# Designing a minibinder for V-type proton ATPase subunit E

The target is V-type proton ATPase subunit E from Thermoanaerobacter pseudethanolicus.

Target sequence: MQGIAKIKEKIFEEATEQKNRIIEKAKKEAAEILEKARKQAVQLEAEAEKKAKKVAREEKRKILSIAELEERKRYLEAKQALINEAFVRAENKLLNLEPEKYRDLVYRMILAAAVDGNEEIIVSEADKEKITPELLERVNEALKKQGKAGNIRFSGEKRAIKGGFILKSATVEINCTFDYLLKVQREELETEVARILFEE

Starting binder sequence: MSAASAVLRALLRLALALAAREQRGDSSEESREEAYRLAMSELEDSGDEPAKEELRRFFEELRR

Backbone model:
């Protein structure tokens, strides 16, 4: 009787121990799975944050670069507008010379531009009070002293001229209008104007 | 180009310099004299004394 009872009790104890070993092994494996998943989640979050910071930094750099280029463009456009205004104001200073000084300027310009002295001069309607027949007489006398024909005369042709004149012959036209003369020399003169306007 | 062309070029430079200085709000006599000196430098190498006198006359008119 004691021998059989001891054998049954031992079999039951071994089954209970085996049950407990299975449960503890399952708990240990579940804990390992959860810890591995936790470590992977932490790693994925760190990598995502690092990537997001890199993308944000690159995007901020790009936005700032574009804004800087746009600011430089607007600045250059404003500078160009101020330079253009200086050229307009300079033309107006020449147009608003006292009539005697305006005639003296035109006198020198005709003498410098005339080729053979047979040219016609085209002037604006507004300038006909300042560019007089007496001025042309002085010009023609001076041209004769230079050995030229001395036959500069008014043209009947009309053109949109603000100031200065055009000399024309059968073969050539010579533009001596103020806006044209400023335009031809603009590349050289613009540097000096910019220096005056923008340097201290 | 001729000596008359040099005077015209100096005059254009003078008119531009005066206009630009006035545009930035500088109407001082010192500023006008500086504009004149720079424009006159255009003629310094020419040796054309009549051209220099003509530029001086235009400066007197333009600064009014």
């Amino acid at each position: 009787m004691q021998g059989i009872a001891k054998i049954k009790e031992k079999i039951f104890e071994e089954a209970t121990e085996q049950k407990n070993r299975i449960i503890e092994k399952a708990k240990k494996e579940a804990a390992e799975i959860l810890e591995k998943a936790r470590k992977q989640a932490v790693q994925l979050e760190a990598e995502a944050e690092k990537k997001a910071k890199k993308v944000a930094r690159e995007e901020k750099r790009k936005i700032l670069s574009i804004a800087e280029l746009e600011e430089r463009k607007r600045y250059l456009e404003a500078k160009q507008a101020l330079i253009n205004e200086a050229f307009v104001r300079a033309e107006n200073k020449l147009l608003n010379l006292e009539p005697e000084k305006y005639r003296d300027l035109v006198y020198r310009m005709i003498l410098a531009a005339a080729v053979d002295g047979n040219e016609e001069i085209i002037v604006s309607e507004a300038d006909k009070e300042k560019i007089t027949p007496e001025l042309l007489e002085r010009v023609n006398e001076a041209l004769k002293k230079q050995g030229k024909a001395g036959n500069i005369r008014f043209s009947g042709e009309k053109r949109a001229i603000k100031g200065g004149f055009i000399l024309k012959s059968a073969t050539v036209e010579i533009n001596c209008t103020f806006d044209y003369l400023l335009k031809v020399q603009r590349e050289e003169l613009e540097t000096e104007v910019a220096r005056i306007l923008f340097e201290e | 180009m001729s000596a008359a062309s040099a005077v015209l070029r100096a005059l254009l430079r003078l008119a531009l310099a005066l206009a630009a200085r006035e545009q930035r709000g500088d109407s001082s006599e010192e500023s006008r004299e500086e504009a004149y000196r720079l424009a006159m430098s255009e003629l310094e190498d020419s040796g054309d004394e009549p051209a220099k006198e003509e530029l001086r006359r235009f400066f007197e008119e333009l600064r009014r």

All structures and binding effects described here are inferred by computation, not observed in experiments.

## The contact face of binder helix 1

Problem: How does the starting binder respond to L16Y in helix 1 and L62Y in helix 3?

Solution: It is predicted to bind far worse. Binder L16 sits among the hydrophobic target residues F87, A90, L182, L189 and V193, while L62 rests on target K93 and L97. Tyrosine may be too bulky or polar for either site, but the variant cannot be placed reliably, so its contacts are unknown.

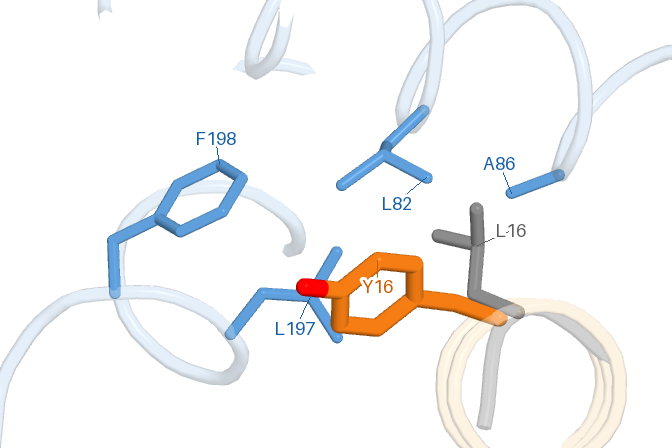
L16Y near target L82, A86, L197 and F198, with the old binder overlaid on the new pose, the old side chain gray, the new one orange and target residues blue. Here and below, any dashes link polar atoms that lie close in one sampled model; the text follows the consensus of the predictions, so the two can differ.

Problem: What follows from L8I and A20Y, both in helix 1?

Solution: Predicted binding is far worse. Originally, binder L8 meets target M109, and the small A20 lies against target I196 and L197. A ring at position 20 could crowd the helices, though without a trustworthy pose neither mutation can be blamed.

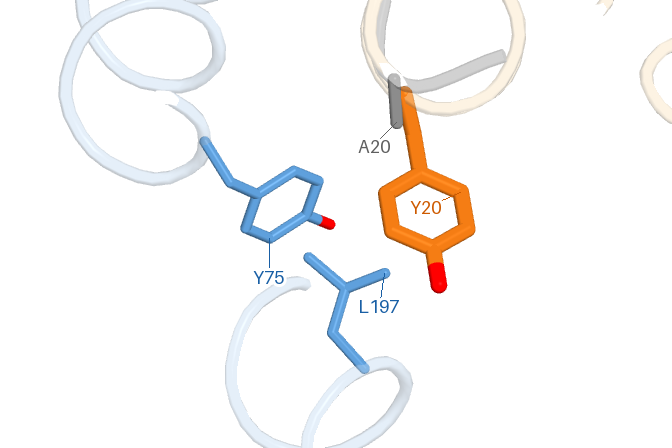
A20Y near target Y75 and L197, with the old binder overlaid on the new pose.

Problem: What do the neighboring helix 1 mutations E22W and Q23V do?

Solution: The variant is predicted to bind far worse. Binder position 22 trades a salt bridge with target K93 for packing against target R89. Position 23 loses its hydrogen bonds to the backbone of target L82 and A86, while the valine touches target L82, E85 and L197. Distant contacts from binder V7, L8 and R9 also vanish, suggesting that the helix shifts.

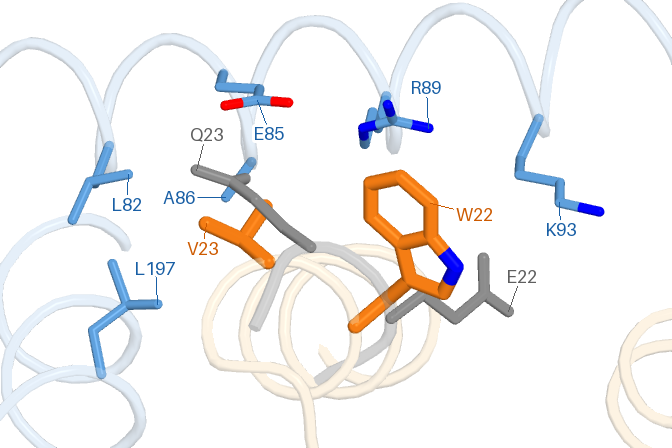
Q23V and E22W beside target L82, E85, A86, R89, K93 and L197.

Problem: How do A4E and Q23K, at opposite ends of helix 1, fare?

Solution: Far worse binding is predicted, with no dependable pose. Binder A4 originally touches target A112, and Q23 lies against target E85, A86, R89 and L197. Both mutations bring charge beside nonpolar groups, where shedding water may be costly.

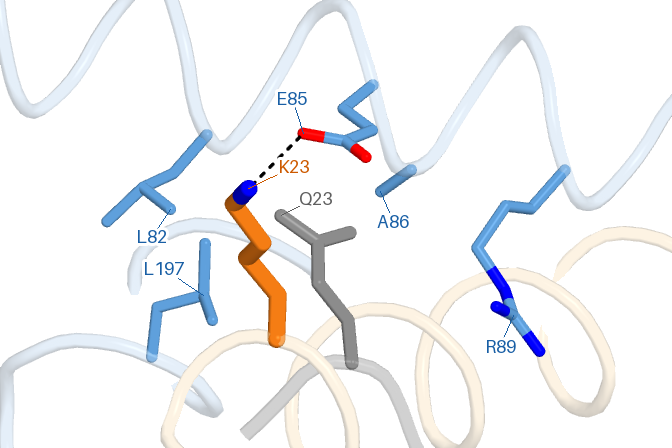
Q23K beside target L82, E85, A86, R89 and L197.

Problem: What happens when helix 1 carries L12Y and A20T?

Solution: The design is predicted to bind far worse than the start. Binder L12 normally meets target L181 and L182, and A20 meets target I196 and L197. Extra bulk and hydroxyl groups may suit these greasy surfaces poorly, but the new pose is too uncertain to tell.

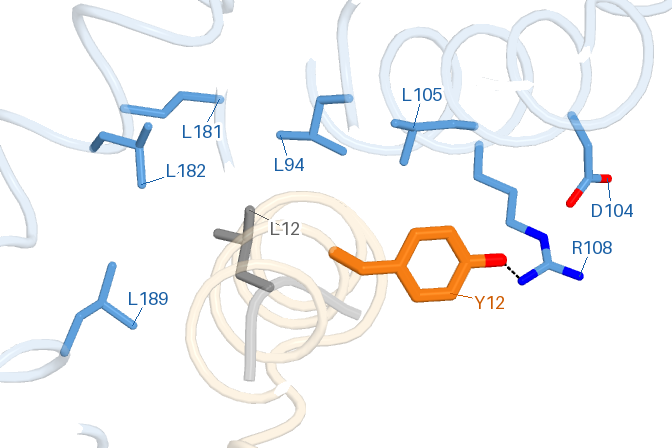
L12Y among target residues including L94, L105, L181 and L182.

## The charged edges of the interface

Problem: What is the effect of L16V in helix 1 with E54R in helix 3?

Solution: Predicted binding is about the same, so the starting design stays. Binder V16 keeps the leucine's hydrophobic partners except target L182. Position 54 turns repulsion with target D104 into a salt bridge, but now puts a positive charge beside target R108. These gains and losses may cancel.

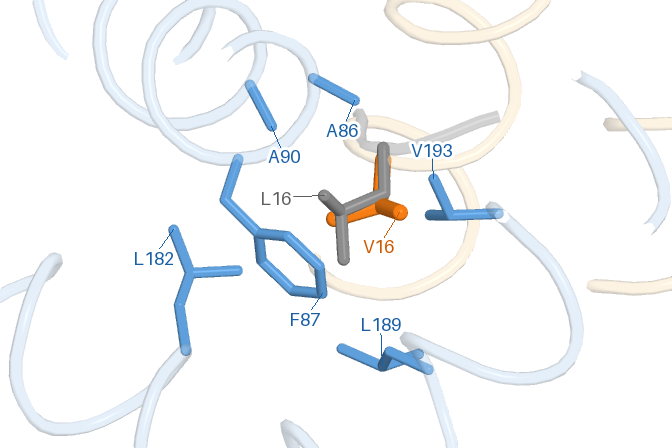
L16V among target A86, F87, A90, L182, L189 and V193.

Problem: How do R9H in helix 1 and E61R in helix 3 change things?

Solution: This pair is predicted to bind worse. Binder position 9 gives up its salt bridge with target E188 and hydrogen bonds to target Q185. Position 61 leaves target L97 and E98, losing a backbone hydrogen bond, and pairs with target D104 near the like-charged R108. The new contacts apparently fail to replace the old.

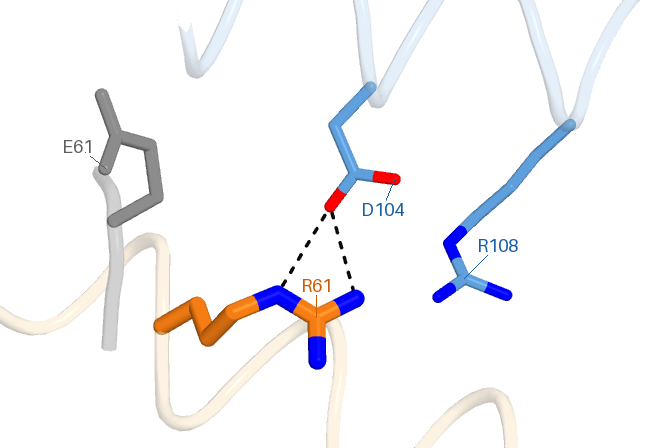
E61R near target D104 and R108, with the old binder overlaid on the new pose.

Problem: What if two helix 1 arginines change, through R13M and R21M?

Solution: The prediction is essentially unchanged, and neither mutation is kept. Binder position 13 loses its salt bridge with target E188 but settles against target L189 and E192, while position 21 still touches target I196. Packing by a long side chain may serve as well as charge here.

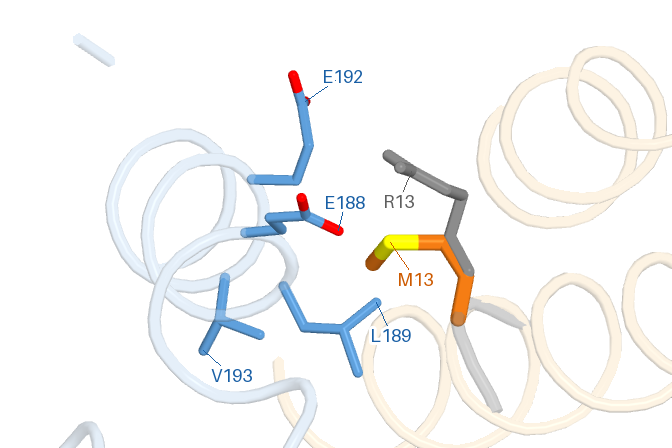
R13M beside target E188, L189, E192 and V193.

Problem: What comes of R9A and Q23E in helix 1?

Solution: The variant is predicted to bind far worse, and its placement is unreliable. Alanine cannot form the salt bridge from binder R9 to target E188. Glutamate lacks the amide with which binder Q23 donates hydrogen bonds to the target backbone. Either loss could matter.

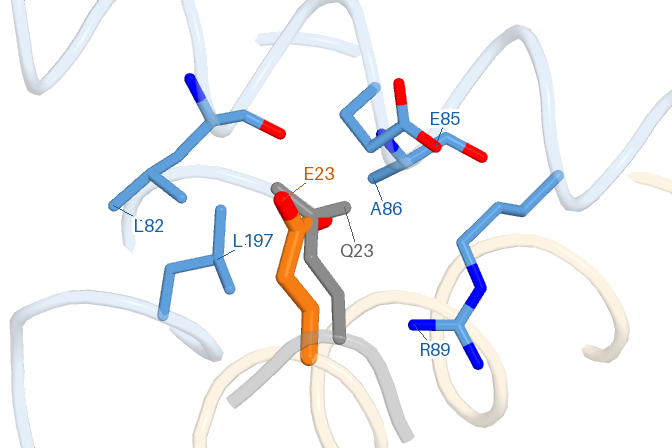
Q23E beside target L82, E85, A86, R89 and L197.

Problem: How does helix 1 respond to R9K with A19W?

Solution: Binding is predicted to be far worse. Binder K9 preserves the salt bridge with target E188. Whereas binder A19 fits against target R89 and A90, tryptophan leaves A90 and spreads across target L82, E85, A86, R89 and L197. Binder V7 and L8 lose their contacts, so the ring may displace the helix.

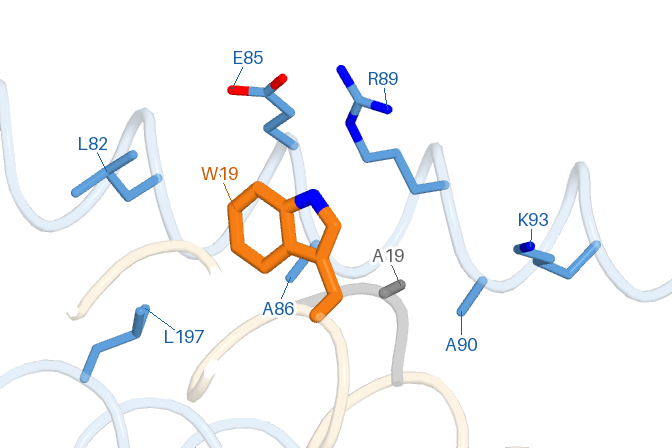
A19W among target residues including L82, A86, R89, A90 and L197.

Problem: What results from A4M in helix 1 with E54R in helix 3?

Solution: The design is predicted to bind far worse, with no clear pose. E54R was tolerated alongside L16V, which casts suspicion on methionine crowding the spot where binder A4 meets target A112. A4M is not tested alone, however.

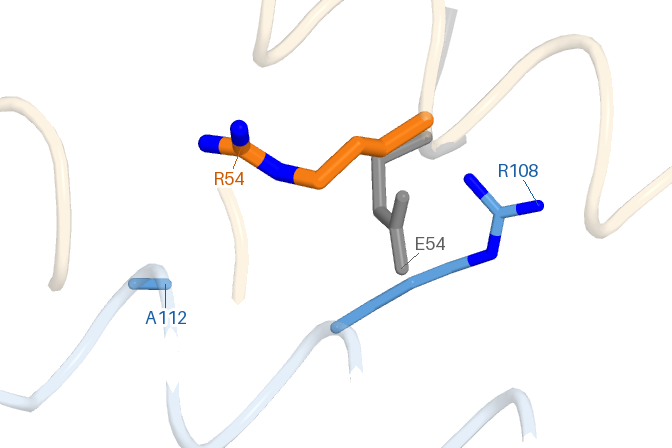
E54R with target R108 and A112, the old binder overlaid on the new pose.

## The hydrophobic core and its rim

Problem: What happens when L16V and Q23V are combined in helix 1?

Solution: The variant is predicted to bind better and becomes the best design so far. Binder V16 retains target F87, A90 and L189. Binder V23 gives up the glutamine's hydrogen bonds but nestles against target L82, E85, A86, R89 and L197. Nearby, binder A19 gains target A86, A20 gains target V193, and E22 gains a salt bridge with target R89.

Smaller side chains may let this stretch sit closer. Each valine appeared earlier with another partner and brought no predicted gain, so the benefit seems to depend on context.

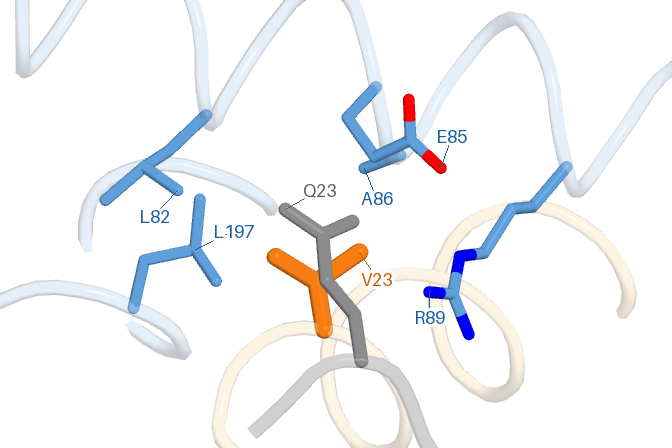
Q23V beside target L82, E85, A86, R89 and L197.

Problem: With both valines carried forward, what do R9K in helix 1 and F58V in helix 3 do?

Solution: Slightly worse binding is predicted. Binder K9 still pairs with target E188. Binder F58 covers target L97, K101 and L105, whereas valine only grazes L97, so the missing ring is a plausible cause.

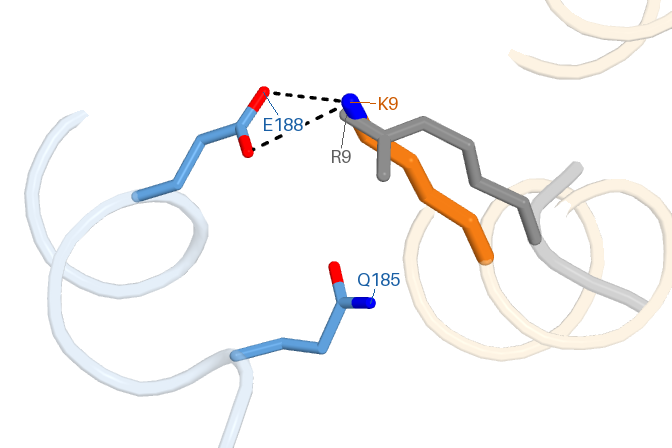
R9K beside target Q185 and E188.

Problem: How do R13K in helix 1 and F59Y in helix 3 compare with the best design so far?

Solution: This variant is predicted to bind slightly better, and both mutations are kept. Binder position 13 touches target L189 before and after, and position 59 makes no lasting target contact in either form. Binder V16 picks up target V193, but the mutated residues' own contacts do not explain the gain.

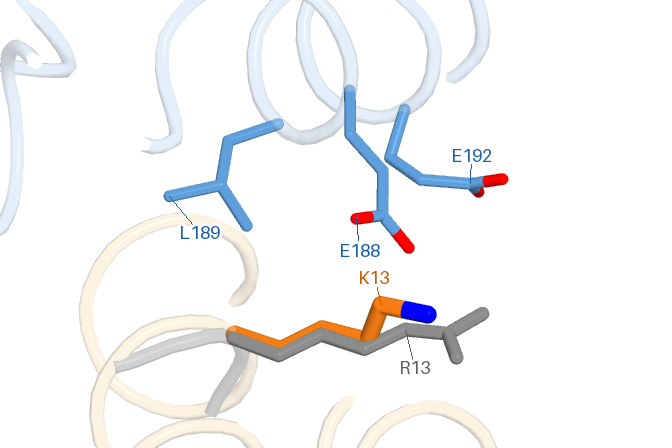
R13K beside target E188, L189 and E192.

Problem: What is the result of adding R24T in helix 1 and E61R in helix 3?

Solution: The design is predicted to bind far worse. Binder position 24 loses its packing and backbone hydrogen bond with target I196, touching target L197 instead. Position 61 gains a salt bridge with target E98 but loses the hydrogen bond to its backbone and the contact with target L97. Binder L11 and A15 also lose core contacts, suggesting that one or both original residues help seat the binder.

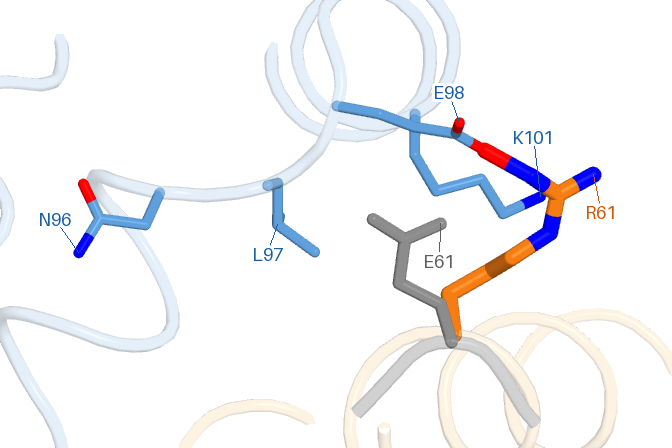
E61R beside target N96, L97, E98 and K101.

## The ends of helix 1 and the supporting helices

Problem: What do M1S at the binder's N-terminus and R21F in helix 1 bring?

Solution: Better binding is predicted, making this the best design so far. Binder S1 brushes target L111 and A112, where methionine had no stable contact. Binder F21 still lies on target I196 but removes a positive charge near target R195, which now pairs with binder E34. Relieved repulsion is a reasonable explanation, although the two mutations are not separated.

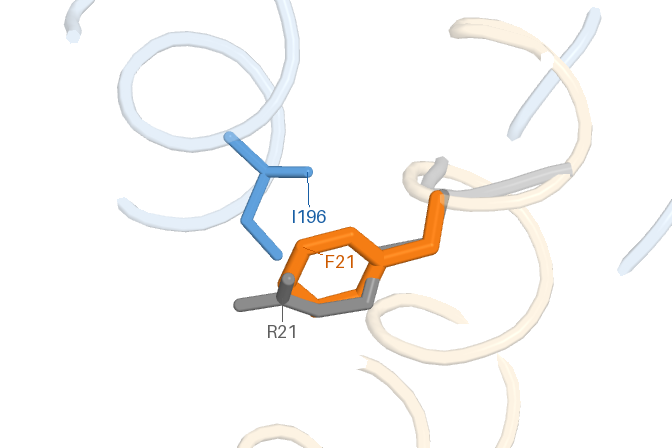
R21F beside target I196.

Problem: On that background, how do L38I in helix 2 and F58Y in helix 3 fare?

Solution: The variant is predicted to bind about equally well and is not kept. Binder position 38 goes from glancing contacts to firmer packing on target E192. Binder Y58 keeps target L97 and K101, exchanging packing on target D104 and L105 for a hydrogen bond to the L105 backbone. Either ring seems acceptable.

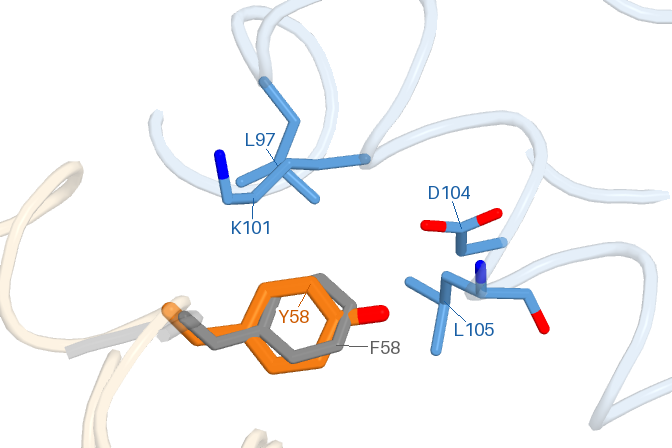
F58Y beside target L97, K101, D104 and L105.

Problem: What follows from A20Y and V23E in helix 1?

Solution: The variant is predicted to bind worse. Binder Y20 leaves target I196 and reaches target L82, I83 and A86. Binder E23 pairs with target R89, but sits near the negative target E85 and loses target L82 and L197. Binder L11 and L12 lose hydrophobic contacts too, so the added bulk or charge may tilt the helix.

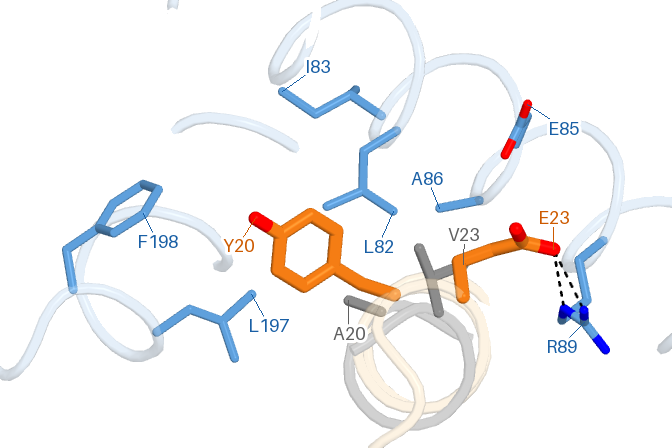
V23E and A20Y among target residues including L82, I83, E85, R89 and L197.

## The whole interface

The best design overall carries M1S, R13K, L16V, R21F, Q23V and F59Y. It is predicted to bind far better than the start, and its interface is modelled with confidence.

Final binder sequence: SSAASAVLRALLKLAVALAAFEVRGDSSEESREEAYRLAMSELEDSGDEPAKEELRRFYEELRR

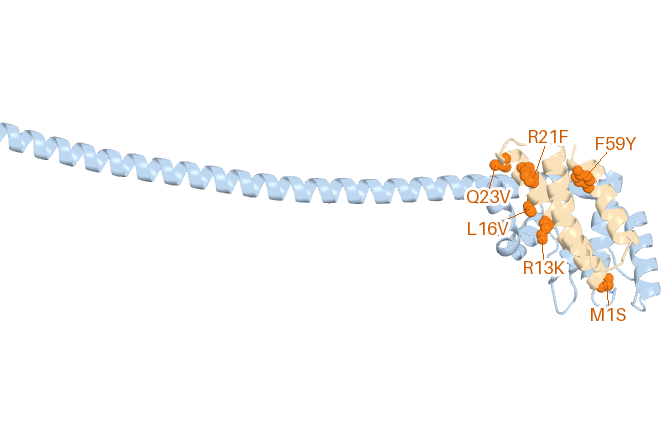
The final complex, with the target pale blue, the binder pale orange and side chains that differ from the start as orange spheres.

The predictions favor a compact hydrophobic face on binder helix 1. Leucines at 8, 11 and 12 cover target M109, L94, L105, L181 and L182. Valines at 16 and 23 work as a pair, with alanines at 4, 15, 19 and 20 lying against the target. A nonpolar side chain at 21 suits target I196 without repelling target R195.

Around that face, they favor binder E22 pairing with target R89 and K93, R24 and E61 hydrogen bonding to the target backbone, and, more mildly, an aromatic ring at 58.

They disfavor variants with large rings at binder positions 12, 16, 19, 20 or 22, longer side chains at 4, charge at 23, or arginine at 61, though each was tested only alongside another mutation. A new local contact is not expected to help if it costs packing farther along the helix.